# Successive Mutations in a Nanobody against the Adapter Protein ClpS

The target is the ATP-dependent Clp protease adapter protein ClpS from Actinomycetota, and the binder is a nanobody. The structures are computed models, and whether a mutation strengthens, weakens or leaves binding unchanged is likewise a computational judgement, not a measurement. Residues are numbered sequentially along each chain.

Target sequence: MRKVPMLEEQVETIPAASEFASQIWATVVWNDPINLMDYVQAVFQRHFGFSQARAHELMLQVHLTGRALVSKGPKERMEADVLAMHGYGLRSTLEPVTEVGE

Starting nanobody: QVQLVESGGGLVQAGGTLKLSCAASGSISGIYIMAWYRQAPGKQRELVASISRSGYTTYADSVKGRFTISKDNAENTLYLRMNSLKPEDTAVYYCKATKNRRLSSAAYWGQGTQVTVSS

Co-folded model of the target and the binder:
Amino acid sequence: MRKVPMLEEQVETIPAASEFASQIWATVVWNDPINLMDYVQAVFQRHFGFSQARAHELMLQVHLTGRALVSKGPKERMEADVLAMHGYGLRSTLEPVTEVGE
Amino acid sequence: QVQLVESGGGLVQAGGTLKLSCAASGSISGIYIMAWYRQAPGKQRELVASISRSGYTTYADSVKGRFTISKDNAENTLYLRMNSLKPEDTAVYYCKATKNRRLSSAAYWGQGTQVTVSS
């Protein structure tokens, strides 16, 4: 006989730690007609600490496909990265990462 | 002006190989990046592979290990060697050239060459 669901309501109202822990955000940098490729690569190296090769790859992804995800993590850290990109003069936005929208 | 002319497309059975060419002519001095894109019916045009003037290459995940981009600087020709072709590689393939180093820069496009992979 199925018993009382009382504890399930507590579980239901307390967001599963997995939902908060699983919500990963991304900092996206978009293509723009103003910045030089070498400058964008240098920003990625300076701010994110990427190797020369990785920063170059991400810059090319922005150029060739229109955008790149340059950082993933908790929302507050990604918001800070977006603001930093704006400080460098790059076009940048924040978006949630989904399993389907990789 | 840069003119780009693709060739080498055609019909091929799954598992087969094709080599696409893109001949560049005109004011080709200063071309910084060349790339192959493809567009299947009903889909957005997507990057396949790129090569910089210095020879640095990139590939879409869907083609890594099967496709190879290269260029012949003496002939001003870009190549895409396509191995292990699959029906999902069926598309019109376009050559693109970029002449300046702005992140978003004016690009030159070829007219495209059809690749059809039968199952």
């Amino acid at each position: 006989m199925r018993k009382v669901p009382m504890l399930e309501e507590q579980v239901e109202t307390i967001p599963a730690a997995s939902e908060f822990a699983s919500q990963i955000w991304a900092t996206v940098v978009w293509n723009d007609p103003i910045n030089l490729m070498d400058y964008v690569q240098a920003v990625f190296q300076r701010h994110f600490g990427f190797s020369q090769a990785r920063a170059h790859e991400l810059m090319l992804q922005v150029h060739l496909t229109g955008r790149a995800l340059v950082s993933k993590g908790p929302k507050e850290r990604m918001e800070a990265d977006v603001l930093a990109m704006h400080g460098y003069g790059l076009r940048s936005t924040l978006e949630p990462v989904t399993e389907v929208g990789e | 002006q840069v003119q780009l002319v693709e060739s080498g497309g055609g019909l091929v059975q799954a598992g087969g190989t094709l080599k696409l060419s893109c001949a560049a002519s005109g004011s080709i001095s200063g071309i910084y990046i060349m790339a192959w894109y493809r567009q299947a019916p009903g889909k957005q045009r997507e990057l396949v592979a790129s090569i910089s003037r210095s020879g640095y290459t990139t590939y879409a995940d869907s083609v890594k290990g099967r496709f190879t981009i290269s260029k012949d600087n003496a002939e001003n020709t870009l190549y895409l060697r396509m191995n292990s072709l699959k029906p999902e590689d069926t598309a019109v393939y376009y050559c693109k050239a970029t002449k300046n180093r702005r992140l978003s820069s004016a690009a030159y496009w070829g007219q495209g060459t059809q690749v059809t992979v039968s199952s």

## 1. Thr58Tyr

The first parent is the starting nanobody. Its Thr58, in CDR2, makes only slight contact with target Leu60 and Leu64. The mutation to tyrosine has a positive predicted effect, and the mutant becomes the parent. Tyr58 hydrogen-bonds to target Gln41 and Gln52 and packs against Gln52, Ala53 and His56. A likely reason is that tyrosine brings both an aromatic surface and a polar hydroxyl to a mixed patch that the short threonine leaves largely unused.

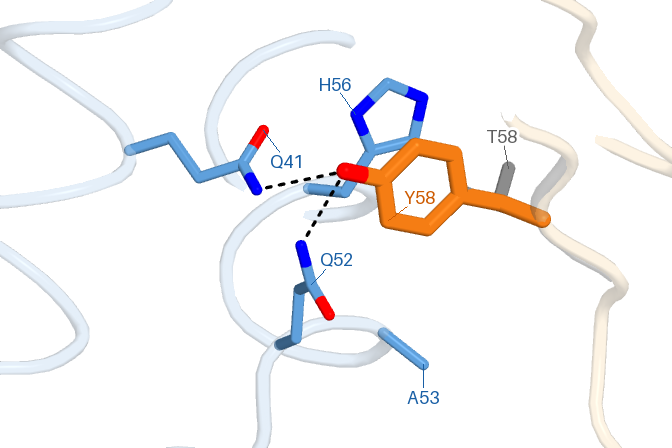
Close-up of Thr58Tyr, with the old side chain in gray, the new one in orange and target residues Gln41, Gln52, Ala53 and His56 in blue. These views use one predicted model apiece and draw its polar contacts as dashes; a bond that most other predictions lack is treated as absent in the text.

## 2. Ile33Val, Arg53Ile, Asn100Gly and Ser104Asn

This round changes four binder residues together. Ile33 (CDR1) lightly touches target Met37, His56, Met59 and Leu60; Arg53 (CDR2) has no lasting contact; Asn100 (CDR3) brushes Met37. Ser104 (CDR3) hydrogen-bonds to Asn31 through its backbone and to the backbone of Asp32 through its side chain. A large predicted gain follows, and the quadruple mutant is the new parent. Val33 now packs on target Leu60 and Leu64, while Asn104 keeps the backbone bond to Asn31 and packs on Asp32 and Pro33. Ile53 still lacks a steady contact, and Gly100 touches Met37 as lightly as before. The better packing at 33 and 104 may contribute, but the round cannot divide the gain among its mutations.

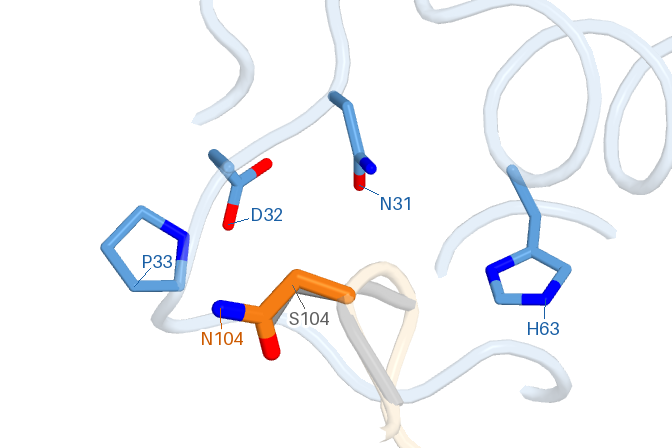
Close-up of Ser104Asn, with target residues Asn31, Asp32, Pro33 and His63.

## 3. Ser105Tyr

Ser105, near the end of CDR3, only grazes target His63. Replacing it with tyrosine brings a large predicted loss, so the parent stands. The model no longer places the binder dependably on the target, which leaves no new contacts to interpret. Tyrosine is much bulkier than serine, and crowding at this position is a plausible cause.

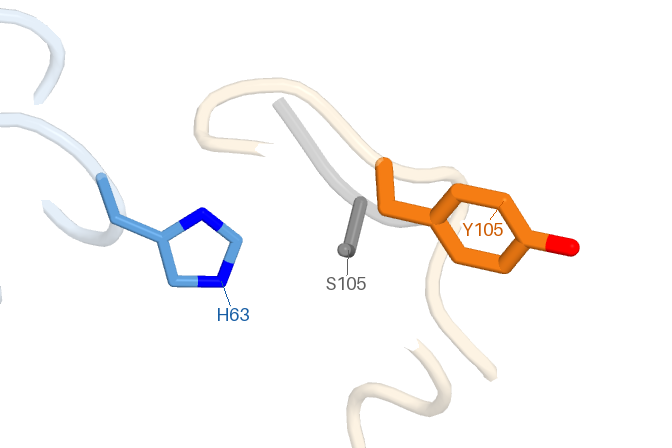
Close-up of Ser105Tyr, with target residue His63.

## 4. Leu103Pro

Leu103, in CDR3, packs on target Asn31, Val40, Met59 and Val62, and its backbone hydrogen-bonds to Asn35 and His63. With proline here, predicted affinity falls sharply and the parent is retained. Again the model offers no dependable placement. Proline restricts the backbone and has less capacity for backbone hydrogen bonding, so it probably suits this doubly bonded position poorly.

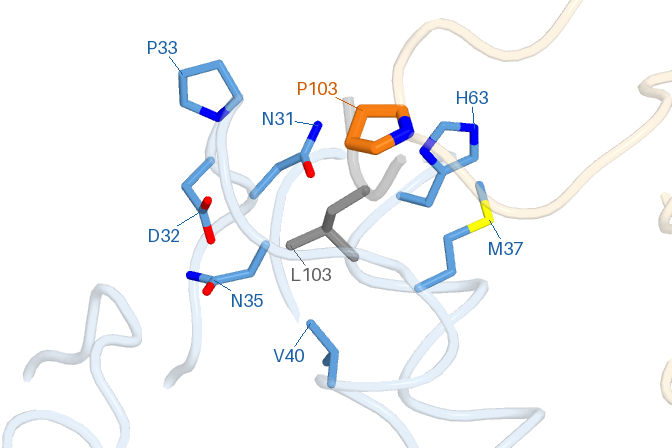
Close-up of Leu103Pro, with target residues Asn31, Asp32, Pro33, Asn35, Met37, Val40 and His63.

## 5. Asn104Pro

The same substitution is now made one residue along. In the parent, the backbone of Asn104 hydrogen-bonds to target Asn31, and the residue packs on Asp32 and Pro33. The predicted effect is strongly negative, and the parent does not change. No trustworthy arrangement of the complex emerges, so the contacts cannot say what fails. Proline's restriction of the backbone is again the likeliest explanation.

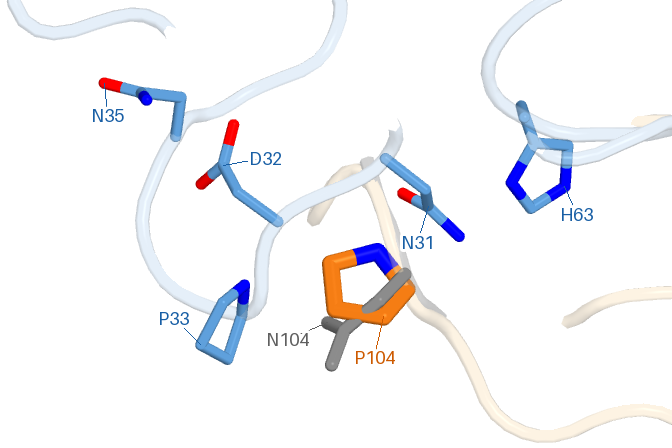
Close-up of Asn104Pro, with target residues Asn31, Asp32, Pro33, Asn35 and His63.

## 6. Asn104Lys

Here lysine takes the place of Asn104, whose contacts with target Asn31, Asp32 and Pro33 are those just described. The outcome is a predicted loss, and the parent is kept. Yet Lys104 packs on all three of these residues and forms a backbone-to-backbone hydrogen bond with Asp32, though the backbone bond to Asn31 disappears. Binder Arg102 also gains a hydrogen bond to the backbone of target Ile34. A positive charge beside Asp32 might be expected to help, so the contacts do not explain this result.

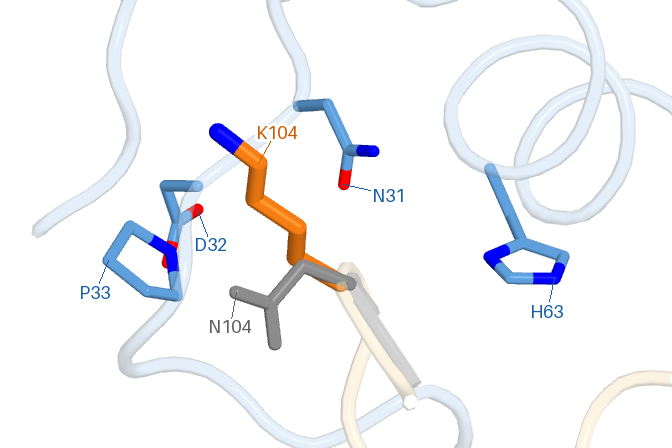
Close-up of Asn104Lys, with target residues Asn31, Asp32, Pro33 and His63.

## 7. Tyr32Phe, Tyr56Lys, Leu103Phe and Asn104Gly

Four positions change at once. In the parent, Tyr32 (CDR1) packs on target Met37 and Leu60, and Tyr56 (CDR2) on Ala53 and His56; Leu103 and Asn104 hold the CDR3 contacts already described. The combination gives a large predicted loss and is not carried forward. Phe32 still packs on Met37 and Leu60 and adds His56, and Phe103 keeps its predecessor's contacts while adding packing on His63. Lys56, by contrast, barely reaches Ala53, and Gly104 is left with a backbone-to-backbone bond to Asp32. Lost side-chain contact at 56 and 104 is a possible cause, but the round does not separate the four.

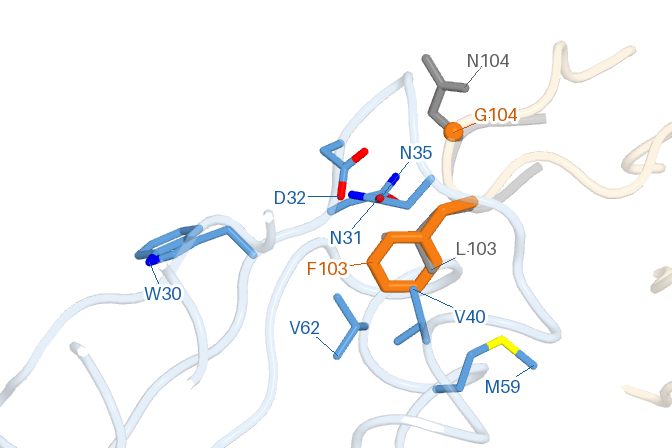
Close-up of Leu103Phe and Asn104Gly, with target residues Trp30, Asn31, Asp32, Asn35, Val40, Met59 and Val62.

## 8. Val33Ile, Tyr56Phe, Tyr58Asn and Asn104Ser

This set restores the starting residues at 33 and 104 and alters two CDR2 tyrosines. In the parent, Val33 packs on target Leu60 and Leu64, Tyr56 on Ala53 and His56, Tyr58 on Glu57, and Asn104 on Asp32 and Pro33. Predicted affinity falls steeply, leaving the parent in place. Ile33 makes only light contacts, Phe56 shifts to Gln52, Asn58 packs on His56, and Ser104 retains just the backbone bond to Asn31. Weaker packing at 33 and 104 is consistent with the loss, though no single mutation can be blamed.

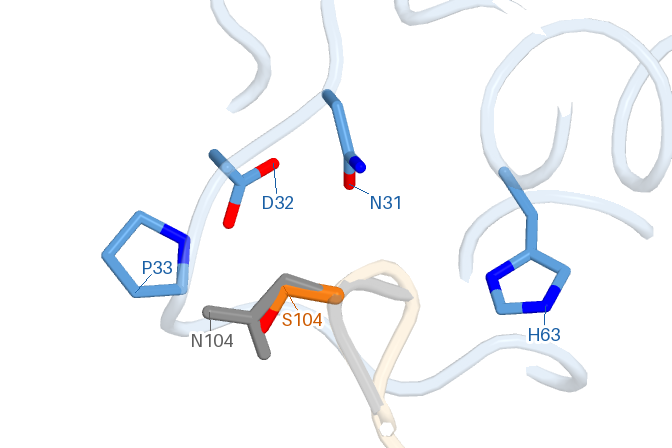
Close-up of Asn104Ser, with target residues Asn31, Asp32, Pro33 and His63.

## 9. Tyr56Lys

Tyr56 packs on target Ala53 and His56, and lysine now replaces it alone. A large predicted loss results, and the parent is unchanged. Lys56 has no steady contact with the target. The likely reason is that a flexible, charged chain does not replace the aromatic surface. This mutation is therefore damaging enough by itself to account for much of the loss in round 7.

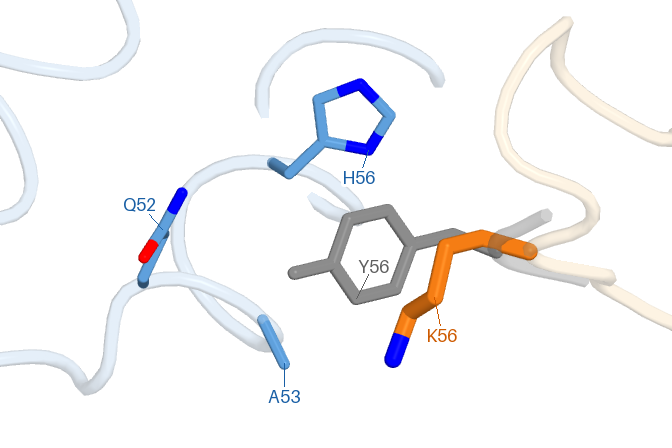
Close-up of Tyr56Lys, with target residues Gln52, Ala53 and His56.

## 10. Leu103Phe

The other isolated change from that earlier group concerns Leu103, which packs among target Asn31, Val40, Met59 and Val62. Phenylalanine at this position has a strongly negative predicted effect, so the parent remains. Phe103 keeps both backbone hydrogen bonds and even adds packing on Asp32, Met37 and His63, while neighboring Asn104 loses its packing on Asp32. The contact list alone does not account for so large a drop; the bulk of the ring may fit poorly where leucine sits.

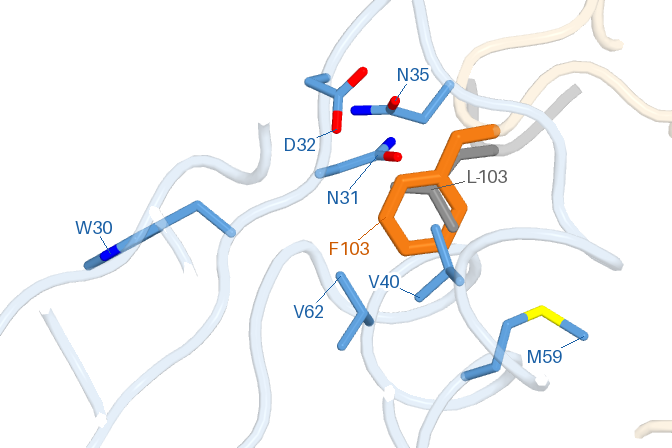
Close-up of Leu103Phe, with target residues Trp30, Asn31, Asp32, Asn35, Val40, Met59 and Val62.

## 11. Ser52Val, Tyr56Asp, Leu103Glu and Asn104Ile

Ser52 (CDR2) lightly touches target His56 and Leu60, and the other three residues make the contacts already given. Together these mutations produce a large predicted loss, and the parent persists. Val52 packs on His56 and Leu60, and Ile104 on Asn31, Asp32 and Pro33, but Asp56 barely meets His56. Glu103 retains the leucine's contacts and adds a side-chain hydrogen bond to the backbone of His63. Even so, placing a negative charge among Val40, Met59 and Val62 is probably costly, although its share of the loss is not isolated.

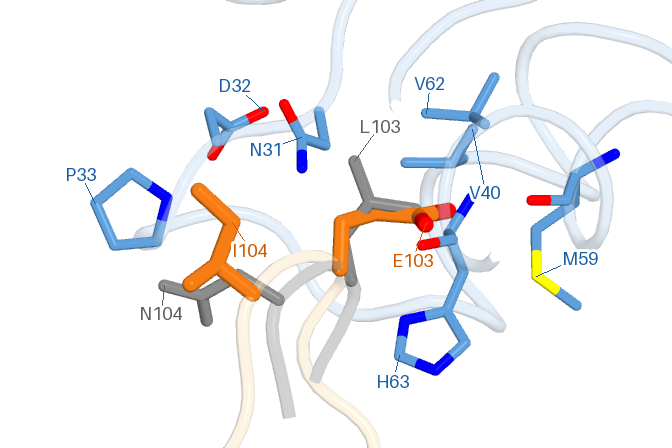
Close-up of Leu103Glu and Asn104Ile, with target residues Asn31, Asp32, Pro33, Val40, Met59, Val62 and His63.

## 12. Tyr56Phe

Phenylalanine now replaces Tyr56 alone, removing the hydroxyl but keeping the ring that packs on target Ala53 and His56. Predicted affinity is essentially unchanged, and the parent is retained. Phe56 packs on the same two residues. The aromatic ring, more than the hydroxyl, seems to be what matters here.

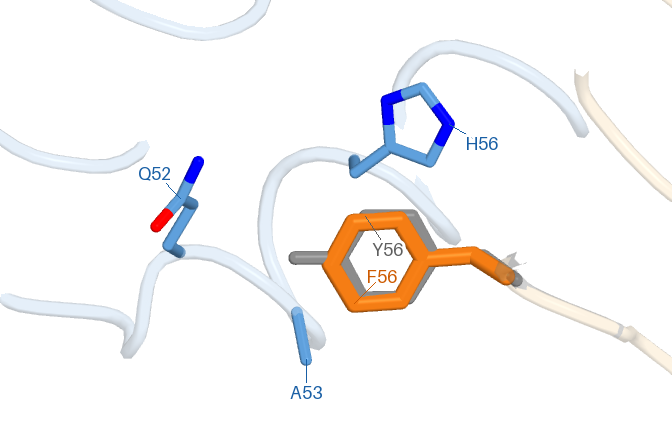
Close-up of Tyr56Phe, with target residues Gln52, Ala53 and His56.

## 13. Ser52Thr

Ser52 makes slight contact with target His56 and Leu60, and threonine adds one methyl group. The predicted effect is neutral, and the parent carries on. Thr52 touches the same residues just as lightly. Elsewhere, Val33 loses its packing on Leu60, and Tyr56 its packing on Ala53 and His56, without a visible penalty. The close similarity of the two small, polar side chains fits the result.

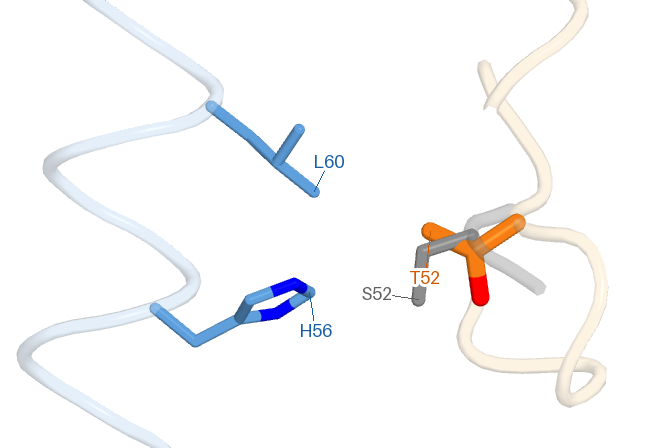
Close-up of Ser52Thr, with target residues His56 and Leu60.

## 14. Arg102Gly

Arg102, in CDR3, lies loosely against target Pro33, Asn35, Leu36, Met37 and His63. Its replacement by glycine leads to a predicted loss, and the parent holds. Gly102 still brushes Asn35, Leu36 and Met37, but Asn104 no longer packs on Asp32 and Pro33. Glycine removes the whole side chain and loosens the backbone, which may disturb the neighboring contacts.

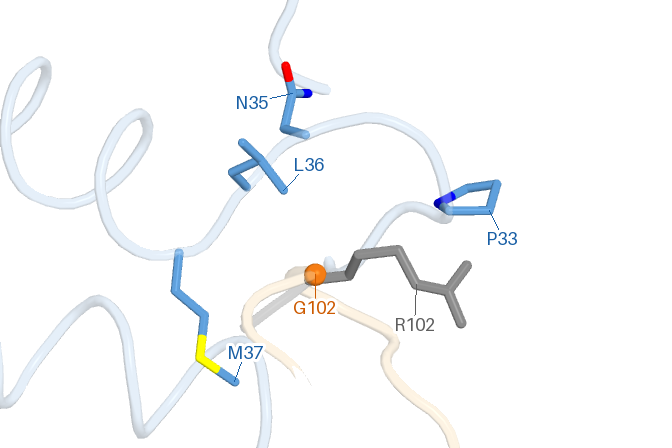
Close-up of Arg102Gly, with target residues Pro33, Asn35, Leu36 and Met37.

## 15. Lys96Val

Lys96, at the start of CDR3, barely contacts target His63 and Leu64. On mutation to valine, predicted affinity rises, and this variant becomes the parent. Val96 packs on Leu64. Around it, Tyr32 gains a hydrogen bond to Asp38 and Leu47 packs on Glu57 and Leu60, whereas Val33 loses its packing and Tyr37 its bond to the backbone of Leu64. An apolar side chain probably suits Leu64 better than a charged one.

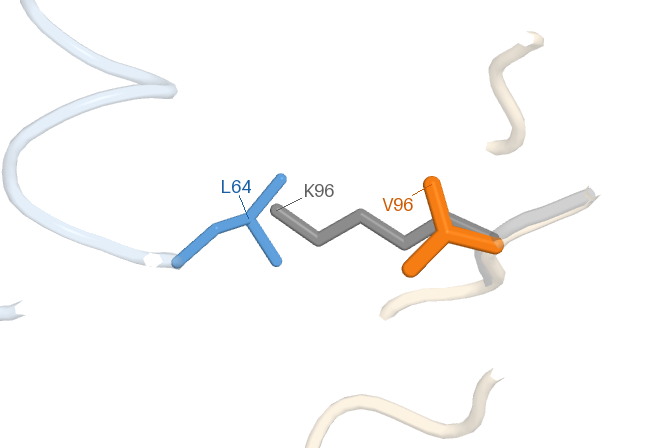
Close-up of Lys96Val, with target residue Leu64.

## 16. Tyr32Arg

In the new parent, Tyr32 packs on target Met37 and hydrogen-bonds to Asp38. Arginine in its place gives a predicted loss, so the parent is kept. Arg32 finds no steady contact, and Arg101 loses its packing on Leu36, although Val33 regains Leu60. Opposite charge might have favored a pairing with Asp38, but none appears in the model; the lost tyrosine contacts are the likelier reason.

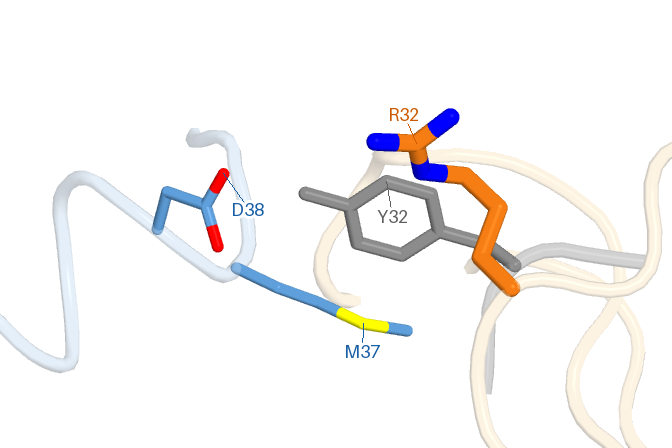
Close-up of Tyr32Arg, with target residues Met37 and Asp38.

## The final design

The best design is the parent from round 15. It carries Ile33Val, Arg53Ile, Thr58Tyr, Lys96Val, Asn100Gly and Ser104Asn, and shows a large predicted gain over the starting nanobody.

Final nanobody: QVQLVESGGGLVQAGGTLKLSCAASGSISGIYVMAWYRQAPGKQRELVASISISGYTYYADSVKGRFTISKDNAENTLYLRMNSLKPEDTAVYYCVATKGRRLNSAAYWGQGTQVTVSS

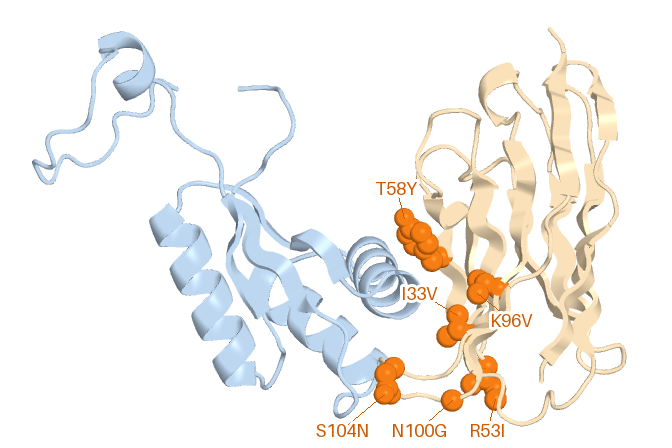
The whole final complex, with the target in pale blue, the binder in pale orange and the side chains that differ from the start as orange spheres.

## What this target wants from a binder

The predictions favor a CDR3 centered on Leu103, an apolar side chain of moderate size among target Asn31, Val40, Met59 and Val62, with backbone hydrogen bonds to Asn35 and His63. Phenylalanine and proline each fail there alone, and glutamate fails in a group. Asparagine is the best-supported choice at 104, beside Asp32 and Pro33: lysine and proline are each predicted to be worse, while serine, glycine and isoleucine appear only in losing combinations. Arg102 is worth keeping, and position 105 appears to need a small residue.

Around target His56, position 56 wants an aromatic ring, either tyrosine or phenylalanine, and not lysine. Tyrosine at 58 improves on threonine, and position 52 accepts serine or threonine equally. Valine at 96 suits Leu64, and Tyr32 serves Met37 and Asp38 better than arginine does. The preference for valine at 33 is less certain, and the separate effects of Ile53 and Gly100 are unknown, because these positions change only in groups.

What the predictions advise against is proline at 103 or 104, added bulk at 103 or 105, and charge in place of the aromatic ring at 56. They also caution that more contacts do not guarantee a better design, as Leu103Phe and Asn104Lys both show.